Client: My target is a Bacillaceae protein with a PadR-type transcription regulator N-terminal domain. Its sequence is MKNKLHQSYMSRLSFSENRRLAVKSAIKQKQTLEWEDFQTTCIRNILLSLKQEPKDGFALSTSLLKDLESPFRHQEADIYTLLHLLEEKGWIKGRWDDHIRIYRLTFMGKLTADRLVKGKAKTRTEIKQLIRMQL

My starting design, an 85-residue minibinder, is MLLERLYELAKAGDREKLRKLAEKEMPDTPPNLFILDVFILYAFYKTGENEEEFRRWIKEILPGYEDRLSEEAREFFRKIAEEVR

A model of the two together, with the target as the first chain:
């Protein structure tokens, strides 16, 4: 068997690297959860914004940048991923109106927006599950 | 594939042909929805509409989305950004 000091040195290097990787993994997990909460807030704001009136993706992007204060502000939500997700869920529908693409709430989207205004925990959980399925 | 055709129609300000080509050939994916909105706004810009809004959008929003774009799309957007500086 080889030098015990050599194996101890290699074990300490492996242990130190494993601790470093575990810290990096924990940081990434926390950032993922904060990102999911940020995306949930973005979906809420999209639905509430479209409750006021139909809007294109540009207007929605601009509104989100203006209204959000978050450590992720410079990593702006990928609103077009969220718009795609909400359309697949059937809560919004994009259609051409003149020469721009306008998004509107569906009936289910209006119902969901109303439940979000009322603070229903089930709806917030549903939105988080929707985001996780796409990740 | 189709991005050069969309770009040329947007540059010409031909919003109707841009719409028809996009409806026919452009899948509704998140990158494509973004690309389409940029080309729509560029078409409006080329006909003298929404110029200040478009310049602001190119400056503030486009940089945050570039890492999700193909090299081809980034090349066309770079041309647009240089034009509107």

What does the site look like?

Consultant: The target presents Phe58, Tyr80 and His84 on helices, Trp96, Ile100 and Arg101 on strands, and Asp78 and His99 on loops. All structures and binding effects here are model predictions, so experiments might tell a different story. We compare each variant with the reference, meaning the best design so far.

Client: Give me a call on F34I with Y65R: keep, cut, or indifferent?

Consultant: Cut; predicted binding worsens sharply. The binder's Phe34 rests against target Tyr80, while its Tyr65 grazes Asp78 and Tyr80. The variant has no reliable placement. Losing both rings may leave Tyr80 poorly covered, though neither swap can be blamed alone.

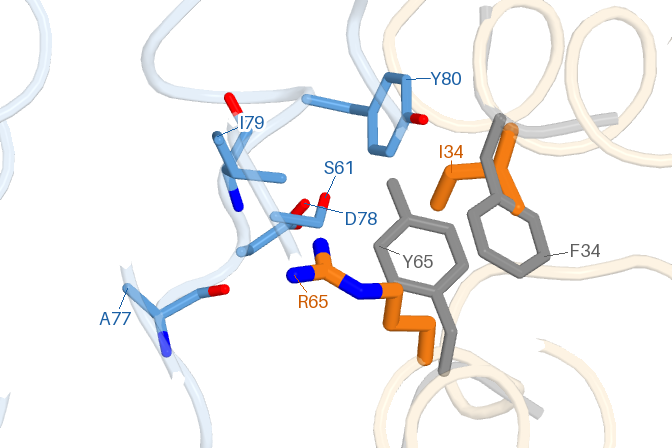
Y65R and F34I near target Asp78 and Tyr80, overlaid on the earlier pose, with old side chains gray, new ones orange and target residues blue. These views use one predicted model apiece and draw its polar contacts as dashes; only those that persist from model to model count as bonds in the text.

Client: Is P31E with F76L a neutral change for binding?

Consultant: Yes, about neutral in the prediction. Neither binder position makes steady target contact before or after, which probably explains the tolerance. The reference stays.

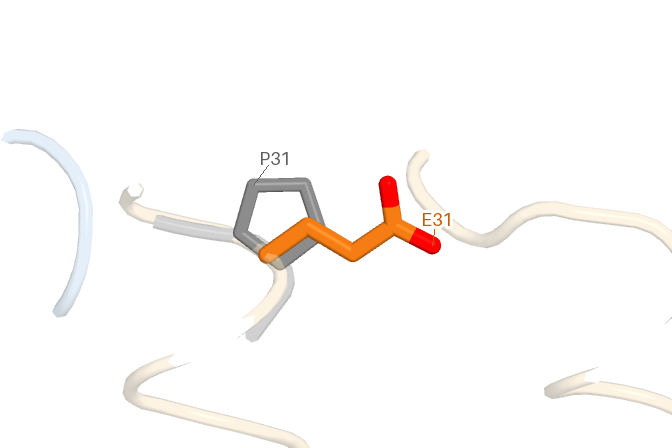
P31E, with no target residue close enough to draw.

Client: If we introduce F39Y and N50K, should we expect the binder to improve?

Consultant: Yes, improvement is expected, and both swaps enter the reference. Binder position 39 stays off the target, and Lys50 brushes target Ile100, where Asn50 had no steady contact. Elsewhere, binder Trp57 gains packing against target Tyr80. The benefit may be indirect, and I can't divide it between the swaps.

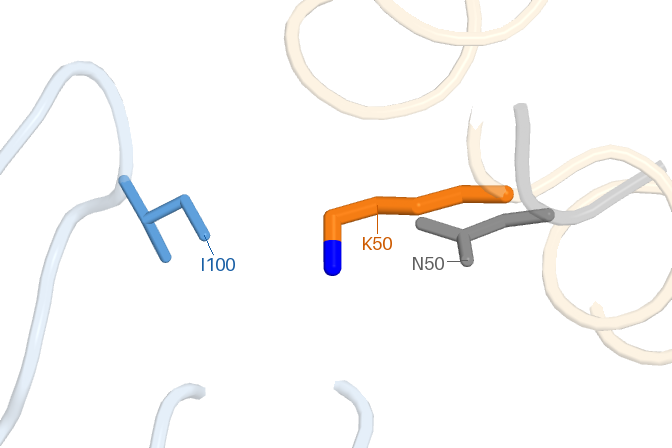
N50K beside target Ile100.

Client: Would R15L, A22L, D28E and F44I together compromise the binder's hold?

Consultant: Yes, severely, according to the prediction. In the reference, binder Arg15 lies against target His99, Ala22 skims Trp96, and Phe44 meets Ile100. Binder Asp28 forms a backbone hydrogen bond with target His84 and a salt bridge with Arg101. Glutamate keeps that charge but reaches farther, possibly spoiling the geometry. With no dependable pose, the cause stays open.

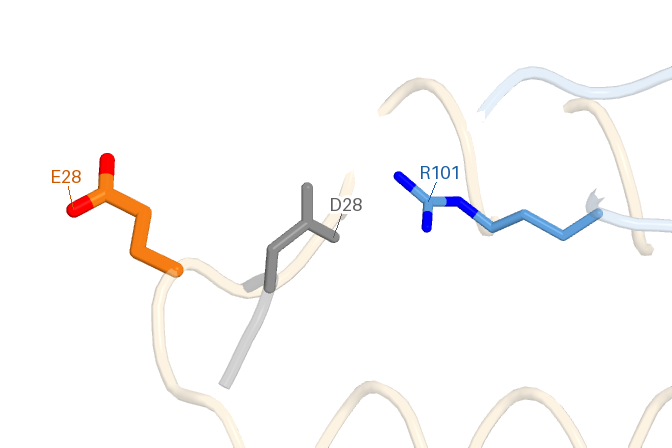
D28E near target Arg101, overlaid on the earlier pose.

Client: Classify the effect of E23W, E53M, W57I and G64Q on binding: increased, decreased, or unchanged.

Consultant: Greatly decreased, as modelled, with no convincing complex. Binder Glu23 normally touches target Trp96, Glu53 touches Phe58, and Gly64 has no steady partner. Binder Trp57 spreads across target Gly57, Phe58, Ser61 and Tyr80. Isoleucine is unlikely to cover that breadth, making it one plausible culprit.

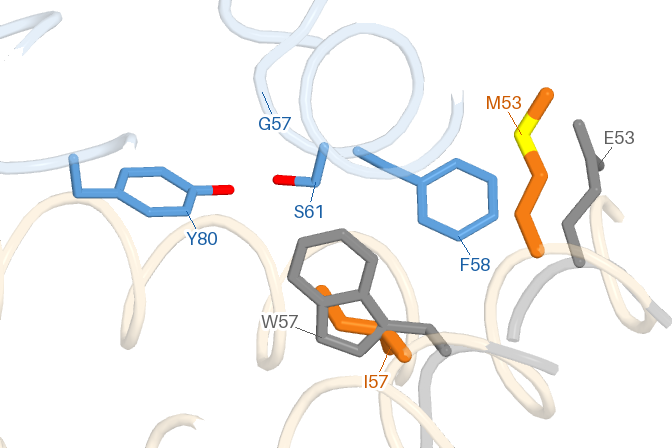
W57I and E53M near target Phe58, Ser61 and Tyr80, overlaid on the earlier pose.

Client: Imagine a version differing from the reference only by R19L, A22G, D37E and F44K. How would its affinity compare?

Consultant: Much lower predicted affinity, and its placement is uncertain. Binder Arg19 and Ala22 border target Trp96, Asp37 hydrogen-bonds to Tyr80, and Phe44 covers Ile100. Lengthening the acid could misalign that bond, lysine puts charge beside a greasy patch, and glycine can loosen a helix. Any could contribute.

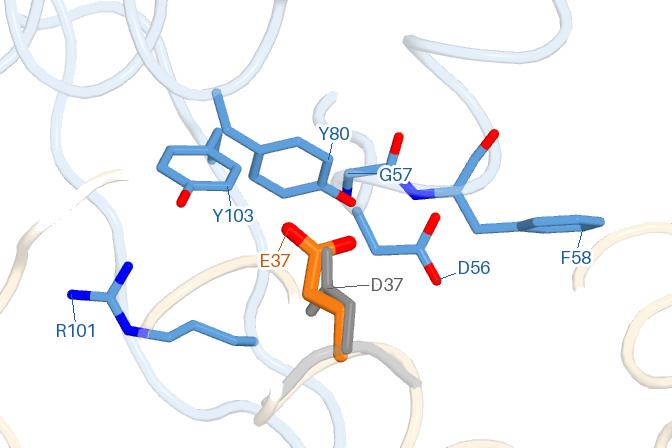
D37E near target Tyr80, Arg101 and Tyr103, overlaid on the earlier pose.

Client: What's your call on A22S, I40Q, L41I and E53R?

Consultant: Cut; computed binding worsens. Binder Ser22 still grazes target Trp96, and Gln40 keeps Ile40's contact with that ring while adding His99. Arg53 stays on target Phe58 and gains a salt bridge to Asp56, but Ile41 loses Leu41's contact with Phe58. That gap, plus a polar amide against Trp96, may outweigh the additions.

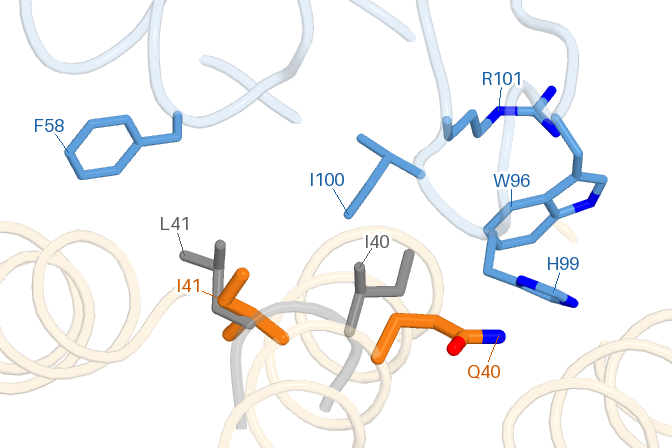
I40Q and L41I with target Phe58, Trp96 and His99.

Client: Are L36I and E60L together neutral?

Consultant: No, they're predicted to be strongly detrimental. Binder Ile36 meets target Trp96 just as Leu36 does, and Leu60 reaches target Leu65, where Glu60 had no steady contact. Binder Ala22 also settles against Trp96. These contacts don't explain the decline.

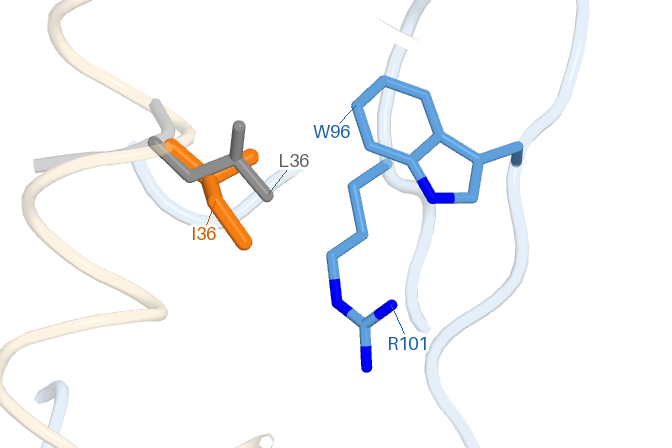
L36I beside target Trp96 and Arg101.

Client: Should we expect improvement from L33N, D37K, W57L and I61A?

Consultant: No, expect a steep decline, with no trustworthy pose. Binder Leu33, Asp37 and Trp57 all engage target Tyr80, and Ile61 leans on target Leu65. The swaps strip away nonpolar surface and reverse the charge of Tyr80's hydrogen-bond partner, so they probably disrupt much of that patch at once.

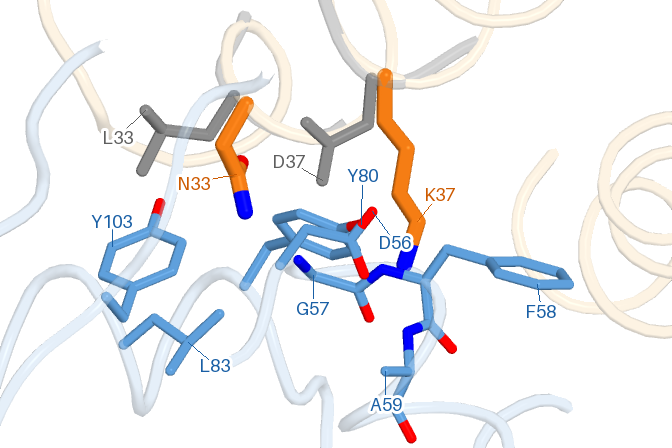
D37K and L33N near target Phe58, Tyr80 and Tyr103, overlaid on the earlier pose.

Client: Would K20E, L33S, W57L and I61A weaken the hold?

Consultant: Yes, the modelled hold weakens greatly, and the binder shifts. Its position 20 stays out of contact. Ser33 trades Leu33's packing on target Tyr80 for hydrogen bonds to Glu87 and Arg101. Leu57 keeps only Tyr80 from the tryptophan's footprint, and Ala61 moves from target Leu65 to Glu76 and Tyr80. The binder's Glu16 and Asp28 lose their hydrogen bonds to target His99 and His84. Apparently the new polar contacts can't replace the original fit.

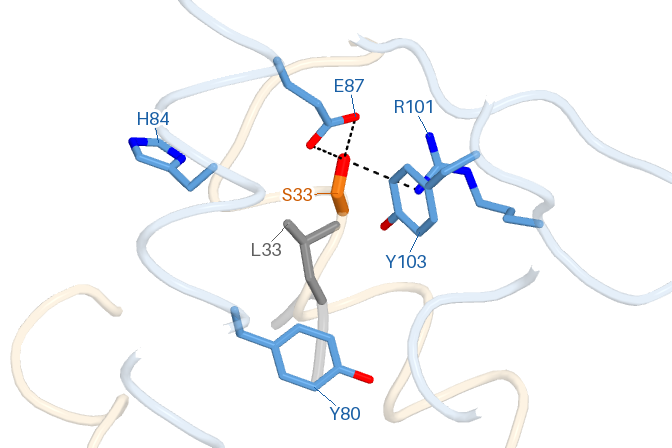
L33S with target Tyr80, Glu87 and Arg101.

Client: Classify F34P with L41Y: is binding increased, decreased, or unchanged?

Consultant: Heavily decreased in the prediction, which finds no secure arrangement. Binder Phe34 and Leu41 normally sit against target Tyr80 and Phe58, respectively. Proline removes a ring and may distort the binder's third helix, while tyrosine could crowd Phe58.

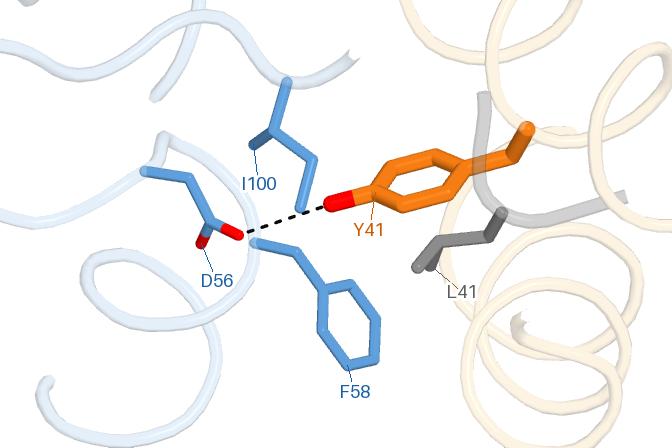
L41Y near target Asp56, Phe58 and Ile100.

Client: Imagine the reference with R15Y, P30L, I40P and F44M. How would affinity compare?

Consultant: Far lower, as computed, and new contacts can't be read reliably. Binder Pro30 nestles against target Tyr80, Thr81 and His84, while Arg15, Ile40 and Phe44 meet His99, Trp96 and Ile100, respectively. Proline at 40 is a natural suspect because it interrupts helical hydrogen bonding, but the other swaps alter contacts too.

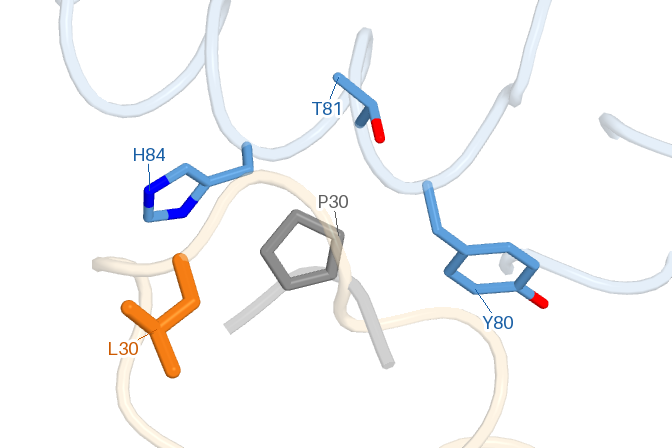
P30L near target Tyr80, Thr81 and His84, overlaid on the earlier pose.

Client: Keep, cut, or indifferent on L36I, E60L, F76L and F77L?

Consultant: Keep; predicted binding improves, and this becomes the reference. Binder Ile36 retains the contact with target Trp96, while positions 60, 76 and 77 have no steady partners before or after. Binder Arg19 gains a hydrogen bond to target Asp98's backbone and Ala22 presses against Trp96, though Pro30 and Trp57 leave Tyr80.

L36I and E60L fared badly by themselves, so adding F76L and F77L makes the difference here. Perhaps the smaller side chains let the binder's helices repack around the other swaps.

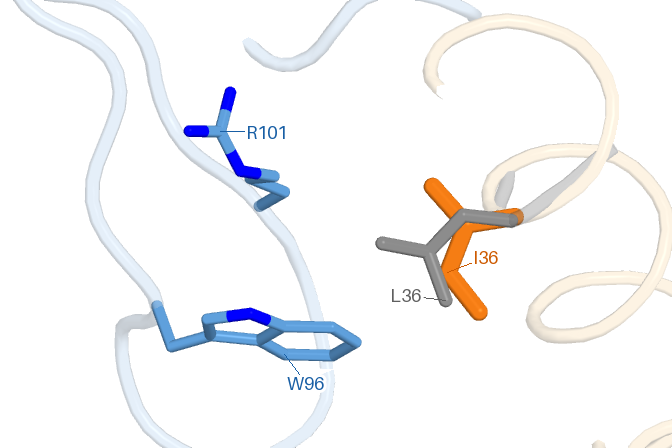
L36I with target Trp96 and Arg101.

Client: Is E16H with P30W neutral for binding?

Consultant: No, it's predicted to be very detrimental, leaving the docking uncertain. Binder Glu16 hydrogen-bonds to target His99, and histidine may lack the reach or charge to replace it. Compact Pro30 fits against target Thr81 and His84, where tryptophan could be too bulky.

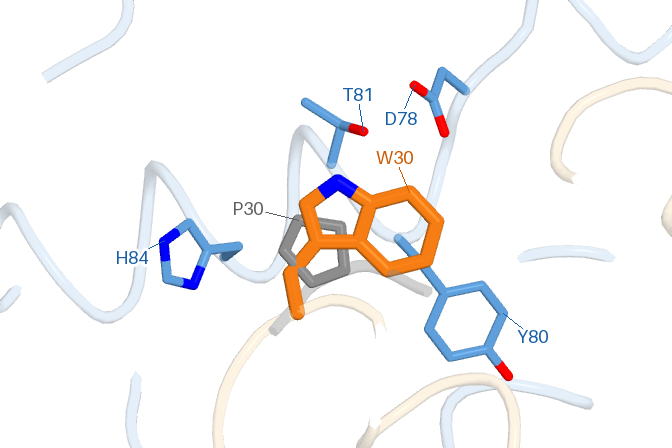
P30W near target Tyr80, Thr81 and His84.

Client: If we introduce E49P and W57L, should the binder improve?

Consultant: No, expect a large decline, without a credible bound structure. Binder Trp57 now lies against target Phe58 and hydrogen-bonds to Ser61. Leucine has neither its broad ring nor its side-chain donor. Binder Glu49 has no steady target contact, but proline could reshape its loop, so W57L isn't isolated.

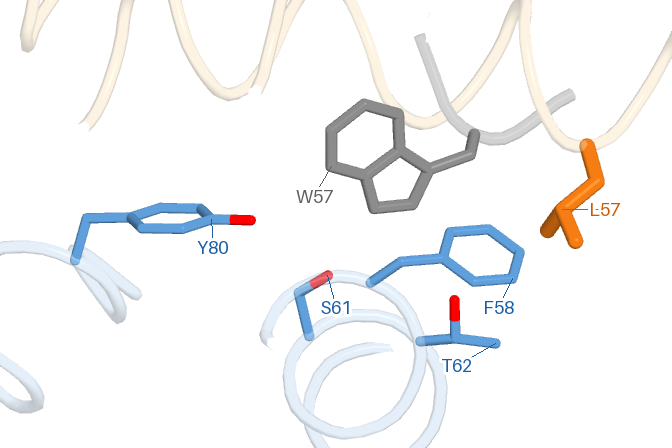
W57L near target Phe58, Ser61 and Tyr80, overlaid on the earlier pose.

Client: Would R15H, E23L, I40V and G64S compromise the hold?

Consultant: Yes, the computed hold deteriorates badly, and no pose is convincing. Binder Arg15 contacts target His99, Glu23 contacts Trp96, Ile40 spans Trp96 and Ile100, and Gly64 just skirts Gln75. Shorter side chains at 15 and 40 might leave gaps along this edge of the site.

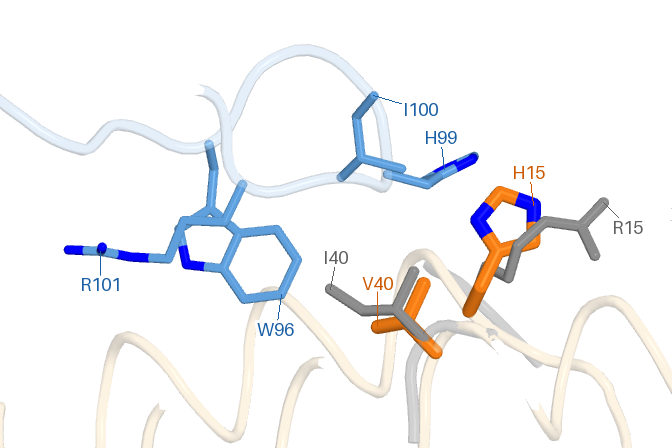
I40V and R15H near target Trp96, His99 and Ile100, overlaid on the earlier pose.

Client: How would you classify the effect of E23Q, L33S, F44M and I61E?

Consultant: Predicted binding is sharply decreased, with the placement unresolved. Binder Leu33 lies against target Tyr80 and His84, and Ile61 brushes Ser61 and Tyr80. Making both polar may undermine that packing. The other swaps alter the binder's contacts with target Trp96 and Ile100, so blame can't be assigned.

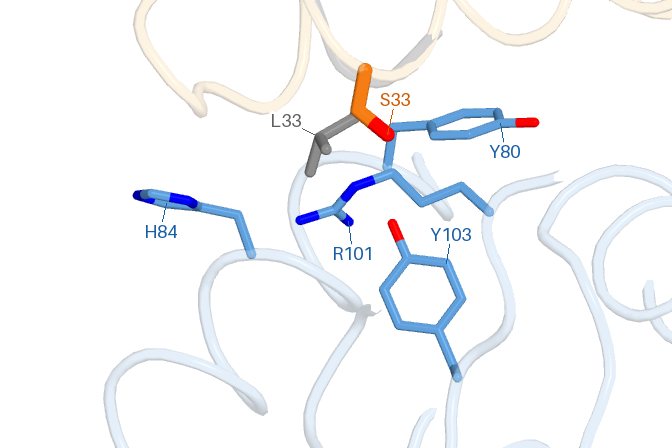
L33S near target Tyr80 and His84, overlaid on the earlier pose.

Client: Imagine a version with E23K, L41V, W57L and E71A. How would its affinity compare?

Consultant: Lower than the reference, by prediction, and the binder moves. Its Lys23 loses Glu23's contact with target Trp96, while position 71 stays clear. Binder Val41 and Leu57 still reach target Phe58, but the hydrogen bond to Ser61 disappears. Binder Arg15, Glu16 and Arg19 also lose links to target His99 and Asp98. A new salt bridge from binder Asp28 to target Lys93 seemingly can't compensate.

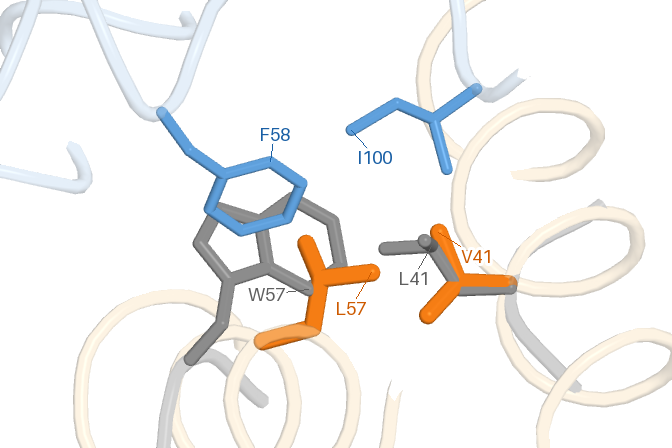
W57L and L41V near target Phe58 and Ile100, with the old binder overlaid on the new pose.

Client: Which design comes out best overall?

Consultant: The one carrying L36I, F39Y, N50K, E60L, F76L and F77L. It is predicted to bind far better than the start, with a confidently modelled interface. Its sequence is MLLERLYELAKAGDREKLRKLAEKEMPDTPPNLFIIDVYILYAFYKTGEKEEEFRRWIKLILPGYEDRLSEEARELLRKIAEEVR

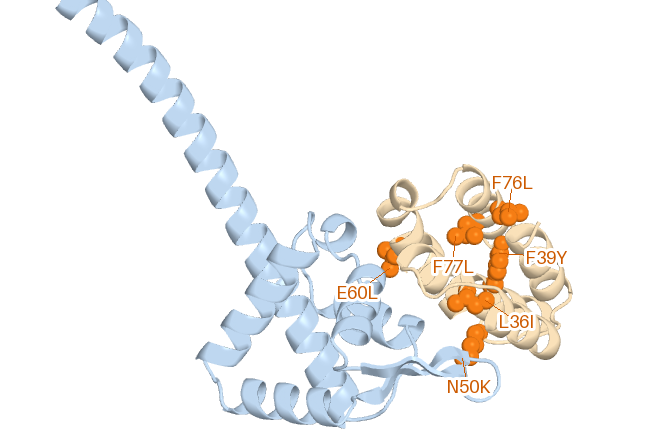
The whole final complex, with the target pale blue, the binder pale orange and side chains that differ from the start as orange spheres.

Client: So what does this target want from a binder?

Consultant: The predictions favor nonpolar packing around its aromatic residues, supported by well-placed polar contacts. Target Tyr80 takes the binder's Leu33, Phe34 and Tyr65, plus a hydrogen bond from Asp37. Target Phe58 takes Leu41 and Trp57, whose ring also bonds to Ser61. Target Trp96 and Ile100 suit aliphatic side chains at binder 36 and 40, flanked by small Ala22, Glu23 and aromatic Phe44. Compact binder Pro30 fits against target Thr81 and His84.

Around the rim, the favored pairs, binder first, are Arg15 and Glu16 with His99, Arg19 with Asp98's backbone, Asp28 with His84 and Arg101, and Arg68 with Asp78.

The predictions discourage shrinking binder Trp57, making its packing residues polar, adding bulk at 30, or putting proline within its contact helix, although these lessons all come from combined swaps. The gains come from preserving the main contacts while changing mostly residues outside the interface, and those are best judged in combination.